Side-chain swaps in an antibody Fv against human beta-nerve growth factor

A tryptophan on a beta strand is the most distinctive residue of this site on human beta-nerve growth factor. Around it lie phenylalanines and aliphatic side chains, mixed with polar and charged ones.

Target sequence: SSSHPIFHRGEFSVCDSVSVWVGDKTTATDIKGKEVMVLGEVNINNSVFKQYFFETKCRDPNPVDSGCRGIDSKHWNSYCTTTHTFVKALTMDGKQAAWRFIRIDTACVCVLSRKAVRRA

Starting Fv: VH: QVQLVQSGAEVKKPGASVKVSCKASGYTFQASQMNWVRQATGQGLEWMGWMLIAAGITGYAQKFQGRVTMTRNTSISTAYMELSSLRSEDTAVYYCAREELSGNSDLPLGMDVWGQGTTVTVSS VL: QSVLTQPPSVSAAPGQKVTISCSGSSSNIGGDDVYWYQQLPGTAPKLLIYSNNKRASGIPDRFSGSKSGTSATLGITGLQTGDEADYYCGTIDDSLHGAYVFGGGTKLTVL

Predicted starting complex, target first:
């Protein structure tokens, strides 16, 4: 639409992200890098115990052709990447349950590296 | 208010079994997990295992695997710990201790309510 | 030996500060939350600290917890004679398939 311009505060995201509540996680990577099973839905009388994780990841590693938005592409290579954090989750190891830290997507960040100088 | 009341002291012979009960009141029993911890006289705390009450799913310390069974009866808000093939080294005070479940990142919140303890003496 | 190492005893005068250490490994303290429990003589343990540094309900702010690397510390300021007790750290250990482990305990004497 072109009826009116959209007013901004002059701030733009360097990387675009998407956030979602994940309620169907069945496996995950723990803090040691091992795959673990995540405890699923459990009924408690007329209620349900179910684990939800709020995850944020990159929408696109290259929001512009050169990588991250707003980066001087003459001097920098850039791309957006999803970072991780660890949260406690109730997991299963065969028949035994345990609380473990599992990896979840937490943010989208721009990674920079300097372009080579003195190219022939 | 929130309370865990355990069954009374037991004297057993080696080779026997013991079953300790832990009755919960003042909170939603199914919205918790129950730990069992023992303490020999003059010694430290020793974790035996736990149960997610709603699902009846357990995790046992390796030392007790094969000898311990944890169960519950949700209709009377009571958890049980049974230890078989008793030896003199099993003489201890046995505690139940709950951990409340919540929807935040601080889970588990720790063993915040403990029973009064049940003394089990194993002697010939 | 305990998976988590605590000094067997510490002592200090009323009004002073004391710290109690808890040393572990990357499989426990280094990778999981630390909890602290107080056990007064003849009583069941009581939760003091959860999630490394958060006080349980009703615990005064003179009790504090911290964690660095594979070690944790319980701090008690303004010592009172009623603080004389055994203190235990606890955490989950990944090498033990997520089992909970306690430290050996520290007896605090208030002189």
């Amino acid at each position: 639409s072109s009826s009116h311009p959209i007013f901004h505060r002059g701030e733009f995201s360097v990387c675009d992200s998407v956030s979602v509540w994940v309620g169907d996680k069945t496996t995950a990577t723990d803090i040691k890098g091992k795959e673990v099973m995540v405890l699923g839905e459990v009924n408690i009388n007329n209620s349900v115990f179910k684990q939800y994780f709020f995850e944020t990841k990159c929408r696109d590693p290259n929001p512009v052709d050169s990588g991250c938005r707003g980066i001087d592409s003459k001097h920098w290579n850039s791309y957006c990447t999803t970072t991780h954090t660890f949260v406690k989750a109730l997991t299963m190891d065969g028949k035994q349950a345990a609380w473990r830290f599992i990896r979840i997507d937490t943010a989208c960040v721009c990674v920079l590296s300097r372009k080579a100088v003195r190219r022939a | 208010q929130v309370q865990l009341v355990q069954s009374g002291a037991e004297v057993k012979k080696p080779g026997a079994s013991v079953k300790v009960s832990c009755k919960a009141s003042g909170y939603t029993f199914q919205a918790s997990q129950m730990n069992w911890v023992r303490q020999a006289t003059g010694q430290g705390l020793e974790w035996m295992g736990w149960m997610l009450i709603a699902a009846g799913i357990t995790g046992y310390a390796q030392k007790f695997q094969g000898r311990v069974t944890m169960t519950r009866n949700t209709s009377i808000s009571t958890a049980y710990m049974e230890l078989s093939s008793l030896r003199s080294e099993d003489t201890a005070v046995y505690y139940c201790a709950r951990e409340e479940l919540s929807g935040n990142s601080d889970l588990p919140l720790g063993m915040d309510v403990w029973g009064q303890g049940t003394t089990v003496t194993v002697s010939s | 030996q305990s998976v988590l190492t605590q000094p067997p005893s510490v002592s200090a005068a009323p009004g002073q500060k004391v710290t109690i250490s808890c040393s572990g490994s990357s499989s426990n303290i280094g990778g999981d939350d630390v909890y602290w429990y107080q056990q007064l003589p003849g009583t069941a343990p009581k939760l003091l600290i959860y999630s490394n540094n958060k006080r349980a309900s009703g615990i005064p702010d003179r009790f504090s917890g911290s964690k660095s690397g594979t070690s944790a510390t319980l701090g008690i300021t303004g010592l009172q004679t009623g603080d004389e007790a055994d203190y235990y750290c606890g955490t989950i250990d990944d090498s033990l398939h997520g089992a909970y482990v306690f430290g050996g305990g520290t007896k605090l004497t208030v002189l």

All structures and binding outcomes here are computed, not measured. H: and L: mark the binder's heavy and light chains, and unprefixed residues, such as that tryptophan, W99, are the target's. Numbering is sequential along each chain, with no antibody scheme. Each mutant is built on and compared with the best design so far, called the reference.

The first mutant combines H:T28N in CDR-H1, H:D106S in CDR-H3 and L:D94Q in CDR-L3. The starting Fv cannot be placed reliably on the target, so the old contacts are unknown. The predicted change in binding is an increase, and this becomes the reference. L:Q94 hydrogen-bonds to the W99 backbone and rests against F101, H:S106 grazes W99, and H:N28 has no consistent partner. Removing acidic side chains near aromatic surface may help, but no swap can be credited alone.

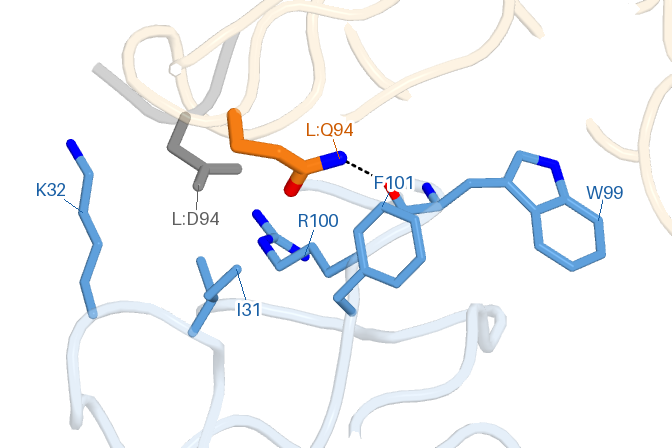
L:D94Q, with the old side chain gray, the new one orange, and target residues I31, K32, W99, R100 and F101 blue. Throughout, dashed lines are the polar contacts of just the one model drawn; some don't hold up in repeat predictions, and the text doesn't count them.

Next come H:S105L in CDR-H3 and L:H97D in CDR-L3. The serine has no steady contact, and the histidine only brushes A98 and R100. With these swaps, the modelled binder appears to bind more tightly, so both are kept. L:D97 forms a salt bridge with R100, despite sitting near the like-charged D93, and H:L105 just reaches F49. Either removing histidine from beside an arginine or adding a nonpolar side chain could contribute.

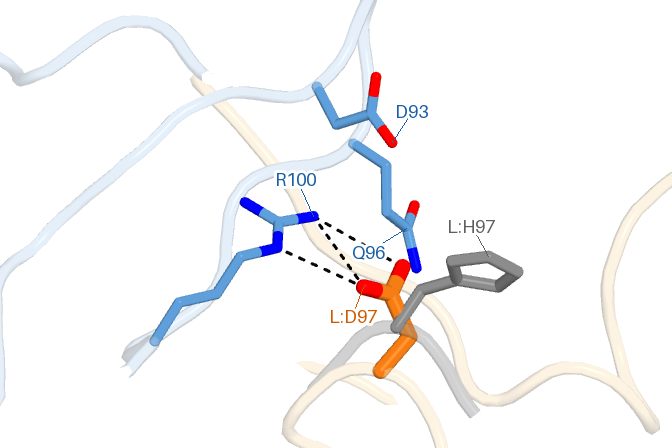
L:H97D beside target D93, Q96 and R100.

The third mutant carries H:N28Y and, in CDR-H2, H:T58Q. In the current reference, H:N28 hydrogen-bonds to N45, and H:T58 pairs backbone to backbone with A97. Predicted binding stays level, and the reference stands. The tyrosine lies against I44 and N45 and bonds to the N45 backbone, while H:Q58 keeps the A97 pairing. This looks like trading one hold on N45 for another.

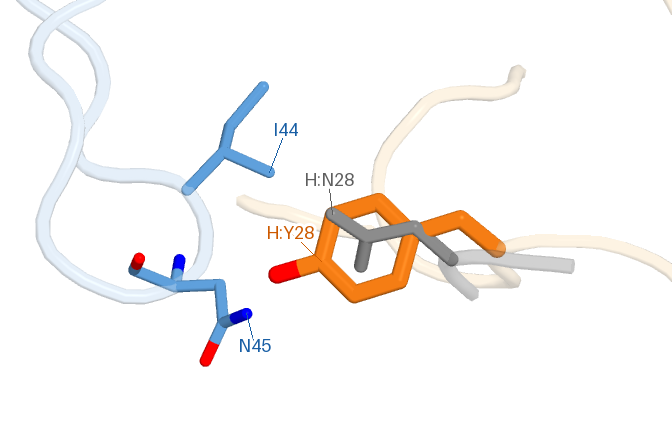
H:N28Y beside target I44 and N45.

H:W50V changes a CDR-H2 tryptophan that covers L90, A97, A98 and W99 and hydrogen-bonds to the A97 backbone. Once valine is in place, the binder is predicted to bind more loosely, so the swap is dropped. H:V50 makes no lasting target contact, and new CDR-H3 packing does not compensate. Valine is probably too short to reach this patch, and its side chain cannot donate a hydrogen bond.

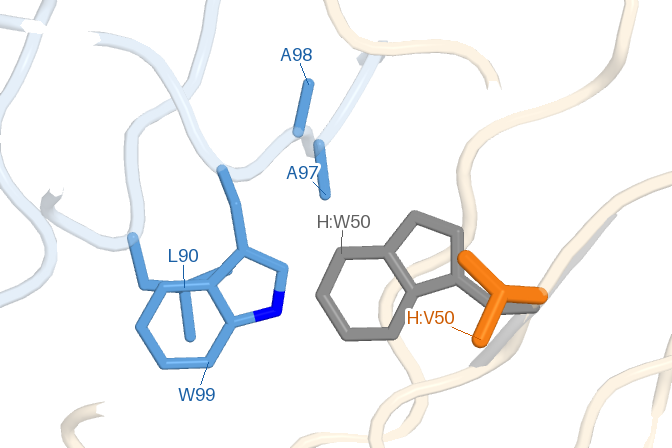
H:W50V with target L90, A97, A98 and W99.

H:Q30L in CDR-H1 replaces a hydrogen-bond partner of N45, while L:S95A in CDR-L3 replaces a serine that skims K32. The result is computed to be about as tight a binder as the reference, which stays. The leucine only grazes I44 and N45, and the alanine has no stable contact. Neither original contact seems essential, though added CDR-H3 packing could mask a cost.

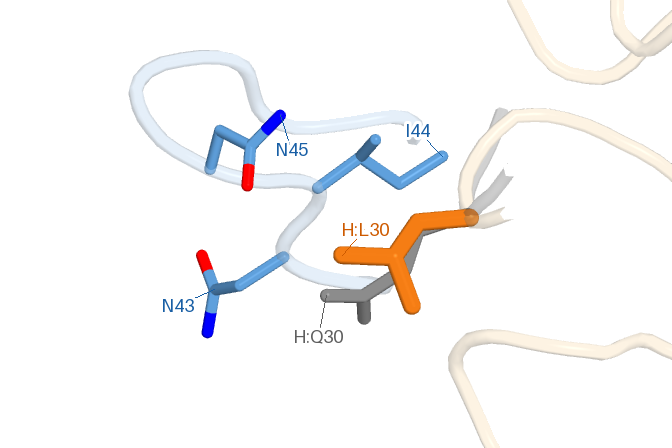
H:Q30L near target N43, I44 and N45.

The sixth mutant pairs H:A55K in CDR-H2 with H:N104F in CDR-H3. The alanine lightly touches V42, as the asparagine does K50 and Y52. The predicted change is probably a decrease, and neither swap is kept. The lysine lies along L39 and V42, and the phenylalanine against V48 through Q51, but H:W50 loses W99 and H:I57 loses L39. The bulk may disturb existing packing, or the charge may suit a nonpolar patch poorly.

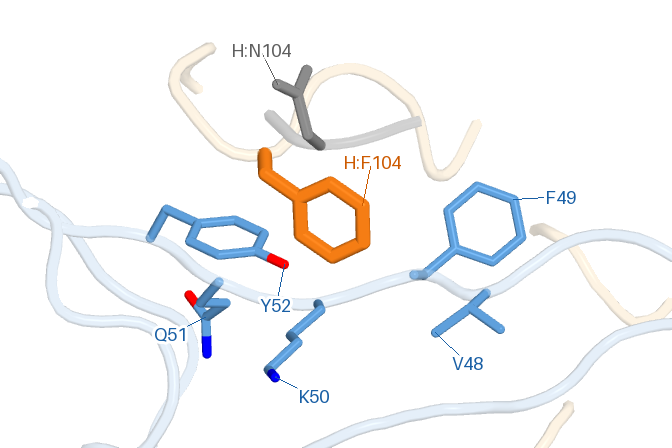
H:N104F with target V48, F49, K50, Q51 and Y52.

Another mutant joins H:A31W in CDR-H1 with H:W50V and H:S106Q. H:A31 brushes I44, H:W50 covers its patch around W99, and H:S106 now sits against F49. With all three, the modelled binder appears to bind less tightly, leaving the reference unchanged. H:W31 spreads over I44 and S47 through F49, while H:Q106 meets F49 through Q51 and W99 and bonds to the K50 backbone. H:V50 again has no steady partner. Since that swap is unfavorable alone, the likely reading is that the new contacts fail to rescue it.

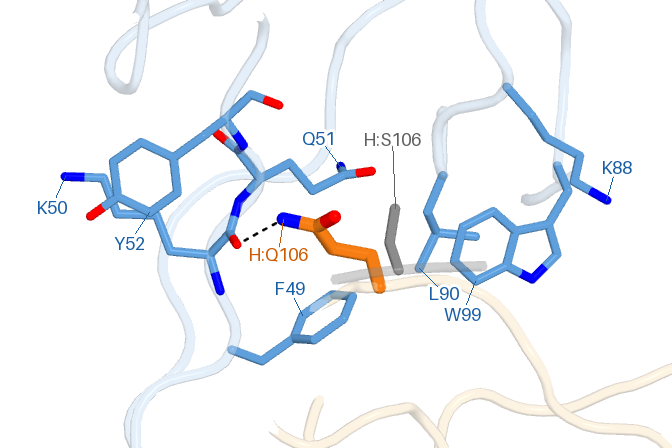
H:S106Q among target residues including F49, K50, Q51 and W99.

Now take H:S106M with L:Q94E. The serine contacts F49, and the glutamine touches F101 and bonds to the W99 backbone. Predicted binding drops, and the pair is set aside. L:E94 keeps F101 and gains a salt bridge with K88 but loses the backbone bond, while H:M106 merely skims W99. Glutamate cannot donate a hydrogen bond as glutamine does, which may matter, although the methionine could also be responsible.

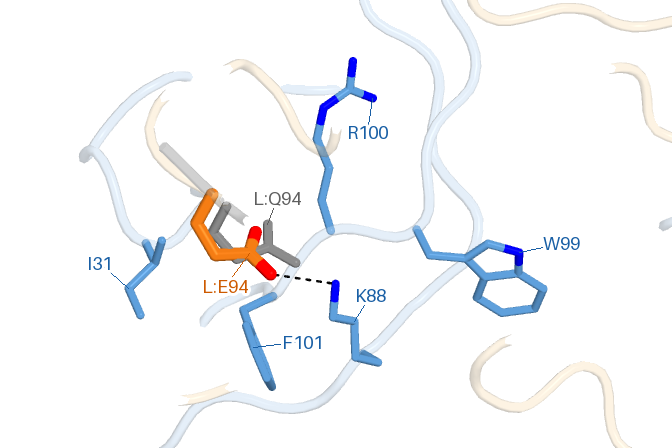
L:Q94E with target I31, K88, W99, R100 and F101.

H:N104Y changes only the asparagine at the fringe of K50 and Y52. With tyrosine installed, the binder is expected to bind as before, so the asparagine stays. The ring settles against W21 and Y52, while H:Q30 loses its bond to N45. Extra aromatic contact here apparently brings no net benefit.

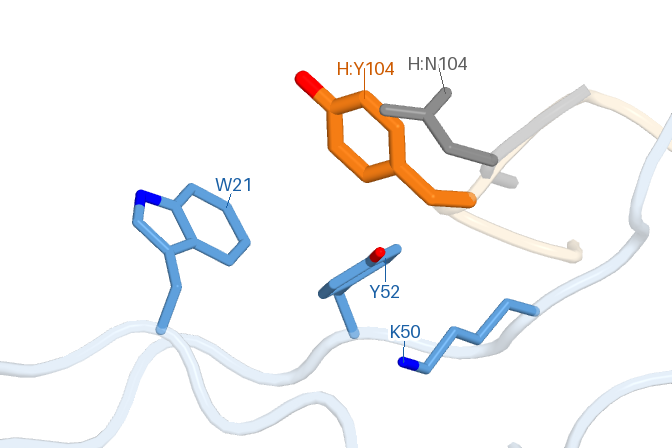
H:N104Y near target W21, K50 and Y52.

L:D97G removes the aspartate that pairs with R100 and lies close to D93. This mutant is predicted to be as tight a binder as the reference, and it is not carried forward. The glycine backbone hydrogen-bonds to R100 instead. That bond and relief of the repulsion from D93 plausibly offset the lost salt bridge.

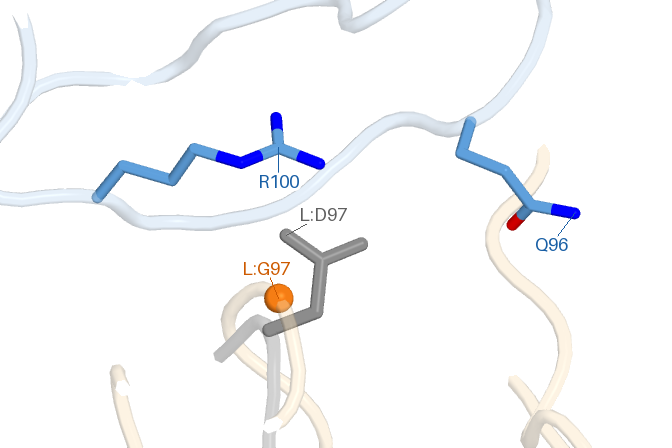
L:D97G beside target Q96 and R100.

H:Q33F replaces a CDR-H1 glutamine that hydrogen-bonds to W99. The computed effect on binding is an increase, making this the new reference. The phenylalanine presses against both L90 and W99, though H:L52 loses L90 and H:Q30 its bond to N45. This single swap suggests that the leucine and tryptophan surface is better served by a nonpolar ring than by a polar amide.

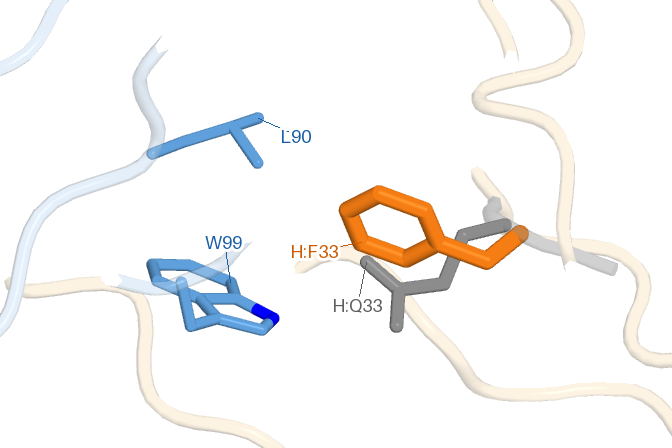
H:Q33F with target L90 and W99.

H:T58I revisits the threonine whose backbone pairs with A97. With isoleucine, the modelled binder appears to bind just as tightly, and threonine is retained. The pairing survives, as it does with glutamine. A main-chain contact would explain why the side chain matters so little.

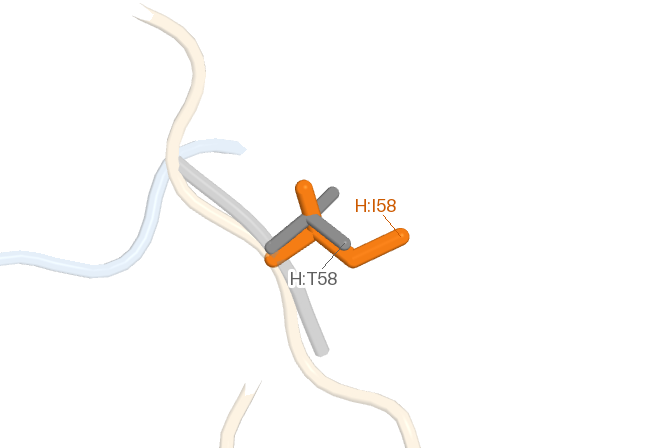
H:T58I, with no target residue near enough to be drawn.

The next mutant combines H:A55L, H:G103R in CDR-H3 and L:I92N in CDR-L3. The alanine and glycine make glancing contact with V42 and F49 respectively, and the isoleucine leans on W99. Expected binding stays level, so none is adopted. H:L55 covers L39 and V42, and H:R103 meets F49 and bonds to S47 and the K50 backbone, but L:N92 only brushes K88 and W99. Gains elsewhere may cancel a loss at W99, though the effects cannot be separated.

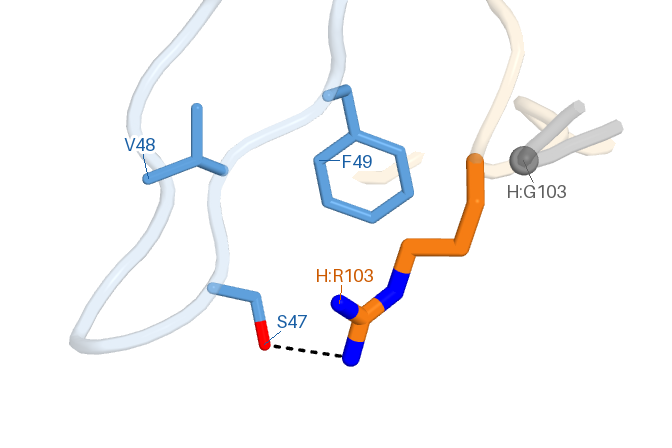
H:G103R near target S47, V48 and F49.

H:W50M comes with H:L101M in CDR-H3. The tryptophan spans L90 and A97 through W99, and the leucine rests on F49. Once both methionines are in, the binder is predicted to bind as before, and the reference holds. H:M50 touches the same patch only lightly, without the hydrogen bond, while H:M101 reaches I44 as well as F49. Methionine may preserve more reach than valine, or H:M101 and the now present H:F33 may compensate.

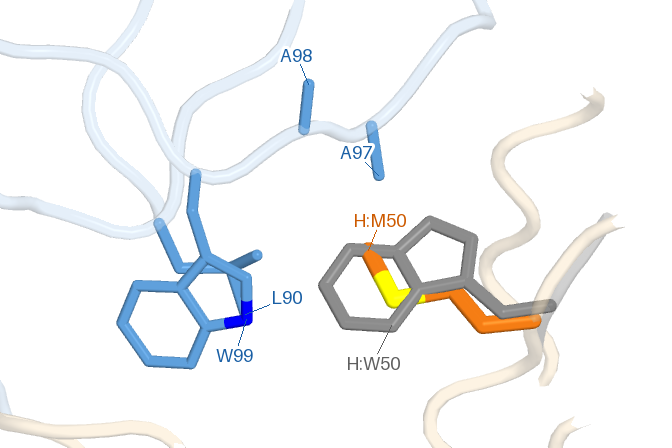
H:W50M with target L90, A97, A98 and W99.

L:G31L gives a side chain to a CDR-L1 position that scarcely reaches F101. The result is a tighter predicted binder than the reference, and takes its place. The leucine nestles against I31 and F101, and neighboring L:D32 gains packing with K88. Covering more of this nonpolar surface is the likely benefit.

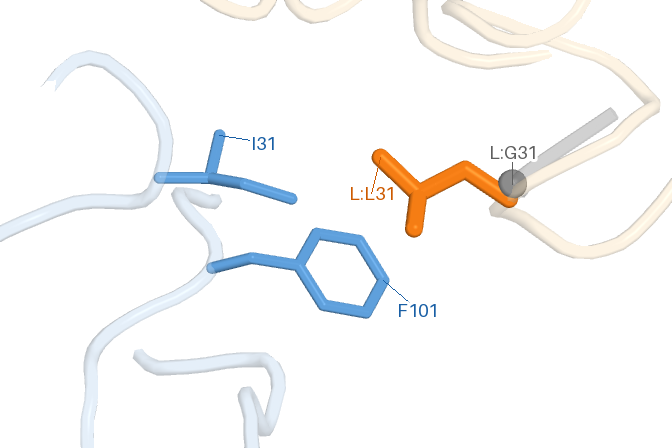
L:G31L beside target I31 and F101.

H:A55M lengthens the alanine at the edge of V42. The prediction is essentially no change in binding, so alanine remains. Methionine contacts L39 and V42, but H:L52 loses V42 and H:I57 loses L39. H:I57 also loses L39 in the lysine and leucine mutants, so a larger residue here seems mostly to displace its neighbors.

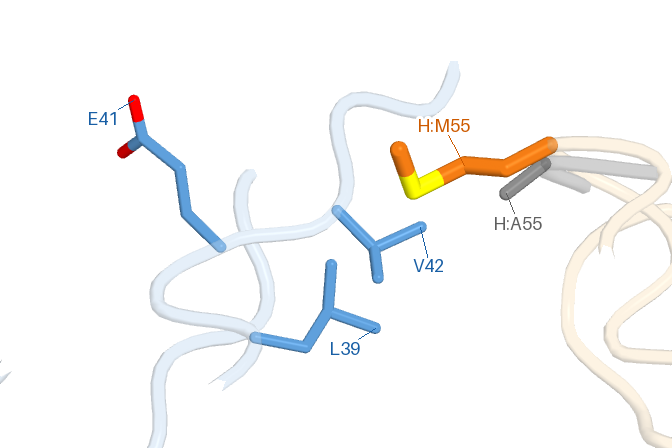
H:A55M near target L39, E41 and V42.

The best design overall carries H:T28N, H:Q33F, H:S105L, H:D106S, L:G31L, L:D94Q and L:H97D. It is predicted to bind far better than the start, with moderate confidence in the modelled interface.

Final Fv: VH: QVQLVQSGAEVKKPGASVKVSCKASGYNFQASFMNWVRQATGQGLEWMGWMLIAAGITGYAQKFQGRVTMTRNTSISTAYMELSSLRSEDTAVYYCAREELSGNLSLPLGMDVWGQGTTVTVSS VL: QSVLTQPPSVSAAPGQKVTISCSGSSSNIGLDDVYWYQQLPGTAPKLLIYSNNKRASGIPDRFSGSKSGTSATLGITGLQTGDEADYYCGTIDQSLDGAYVFGGGTKLTVL

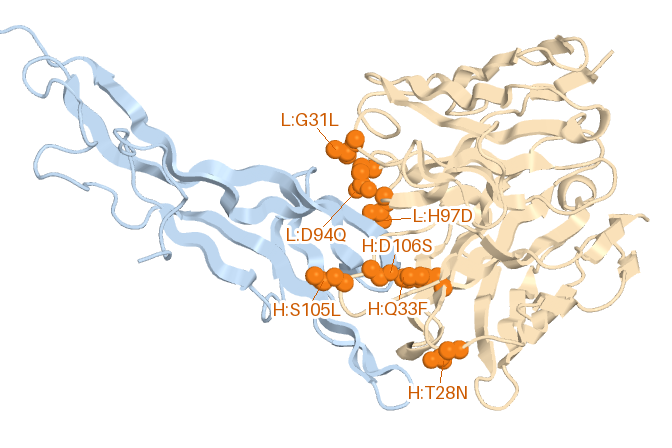
The whole final complex, with the target pale blue, the binder pale orange and side chains that differ from the start as orange spheres.

The predictions favor nonpolar cover around W99 and F101. H:F33 and H:W50 share L90 and W99, with H:P108 and L:I92 also against W99, while leucine at light-chain position 31 covers I31 and F101. Single swaps support H:F33, H:W50 and L:L31 most directly. Further out, H:L52, H:A54, H:I57 and H:L101 supply aliphatic contact with V42, I44, L39 and F49 respectively.

The favored designs also hydrogen-bond to the target's backbone, through L:Q94 at W99 and through H:W50 and the H:T58 main chain at A97. L:D32 and L:D97 pair with K88 and R100, although glycine does as well as L:D97.

The predictions argue against a short side chain such as valine in place of H:W50 and, less cleanly, against an acid in place of L:Q94. Mutants adding bulk at heavy-chain positions 28, 55, 103 or 104 make new contacts without improving predicted binding, so extra contact alone is a poor reason to keep a swap.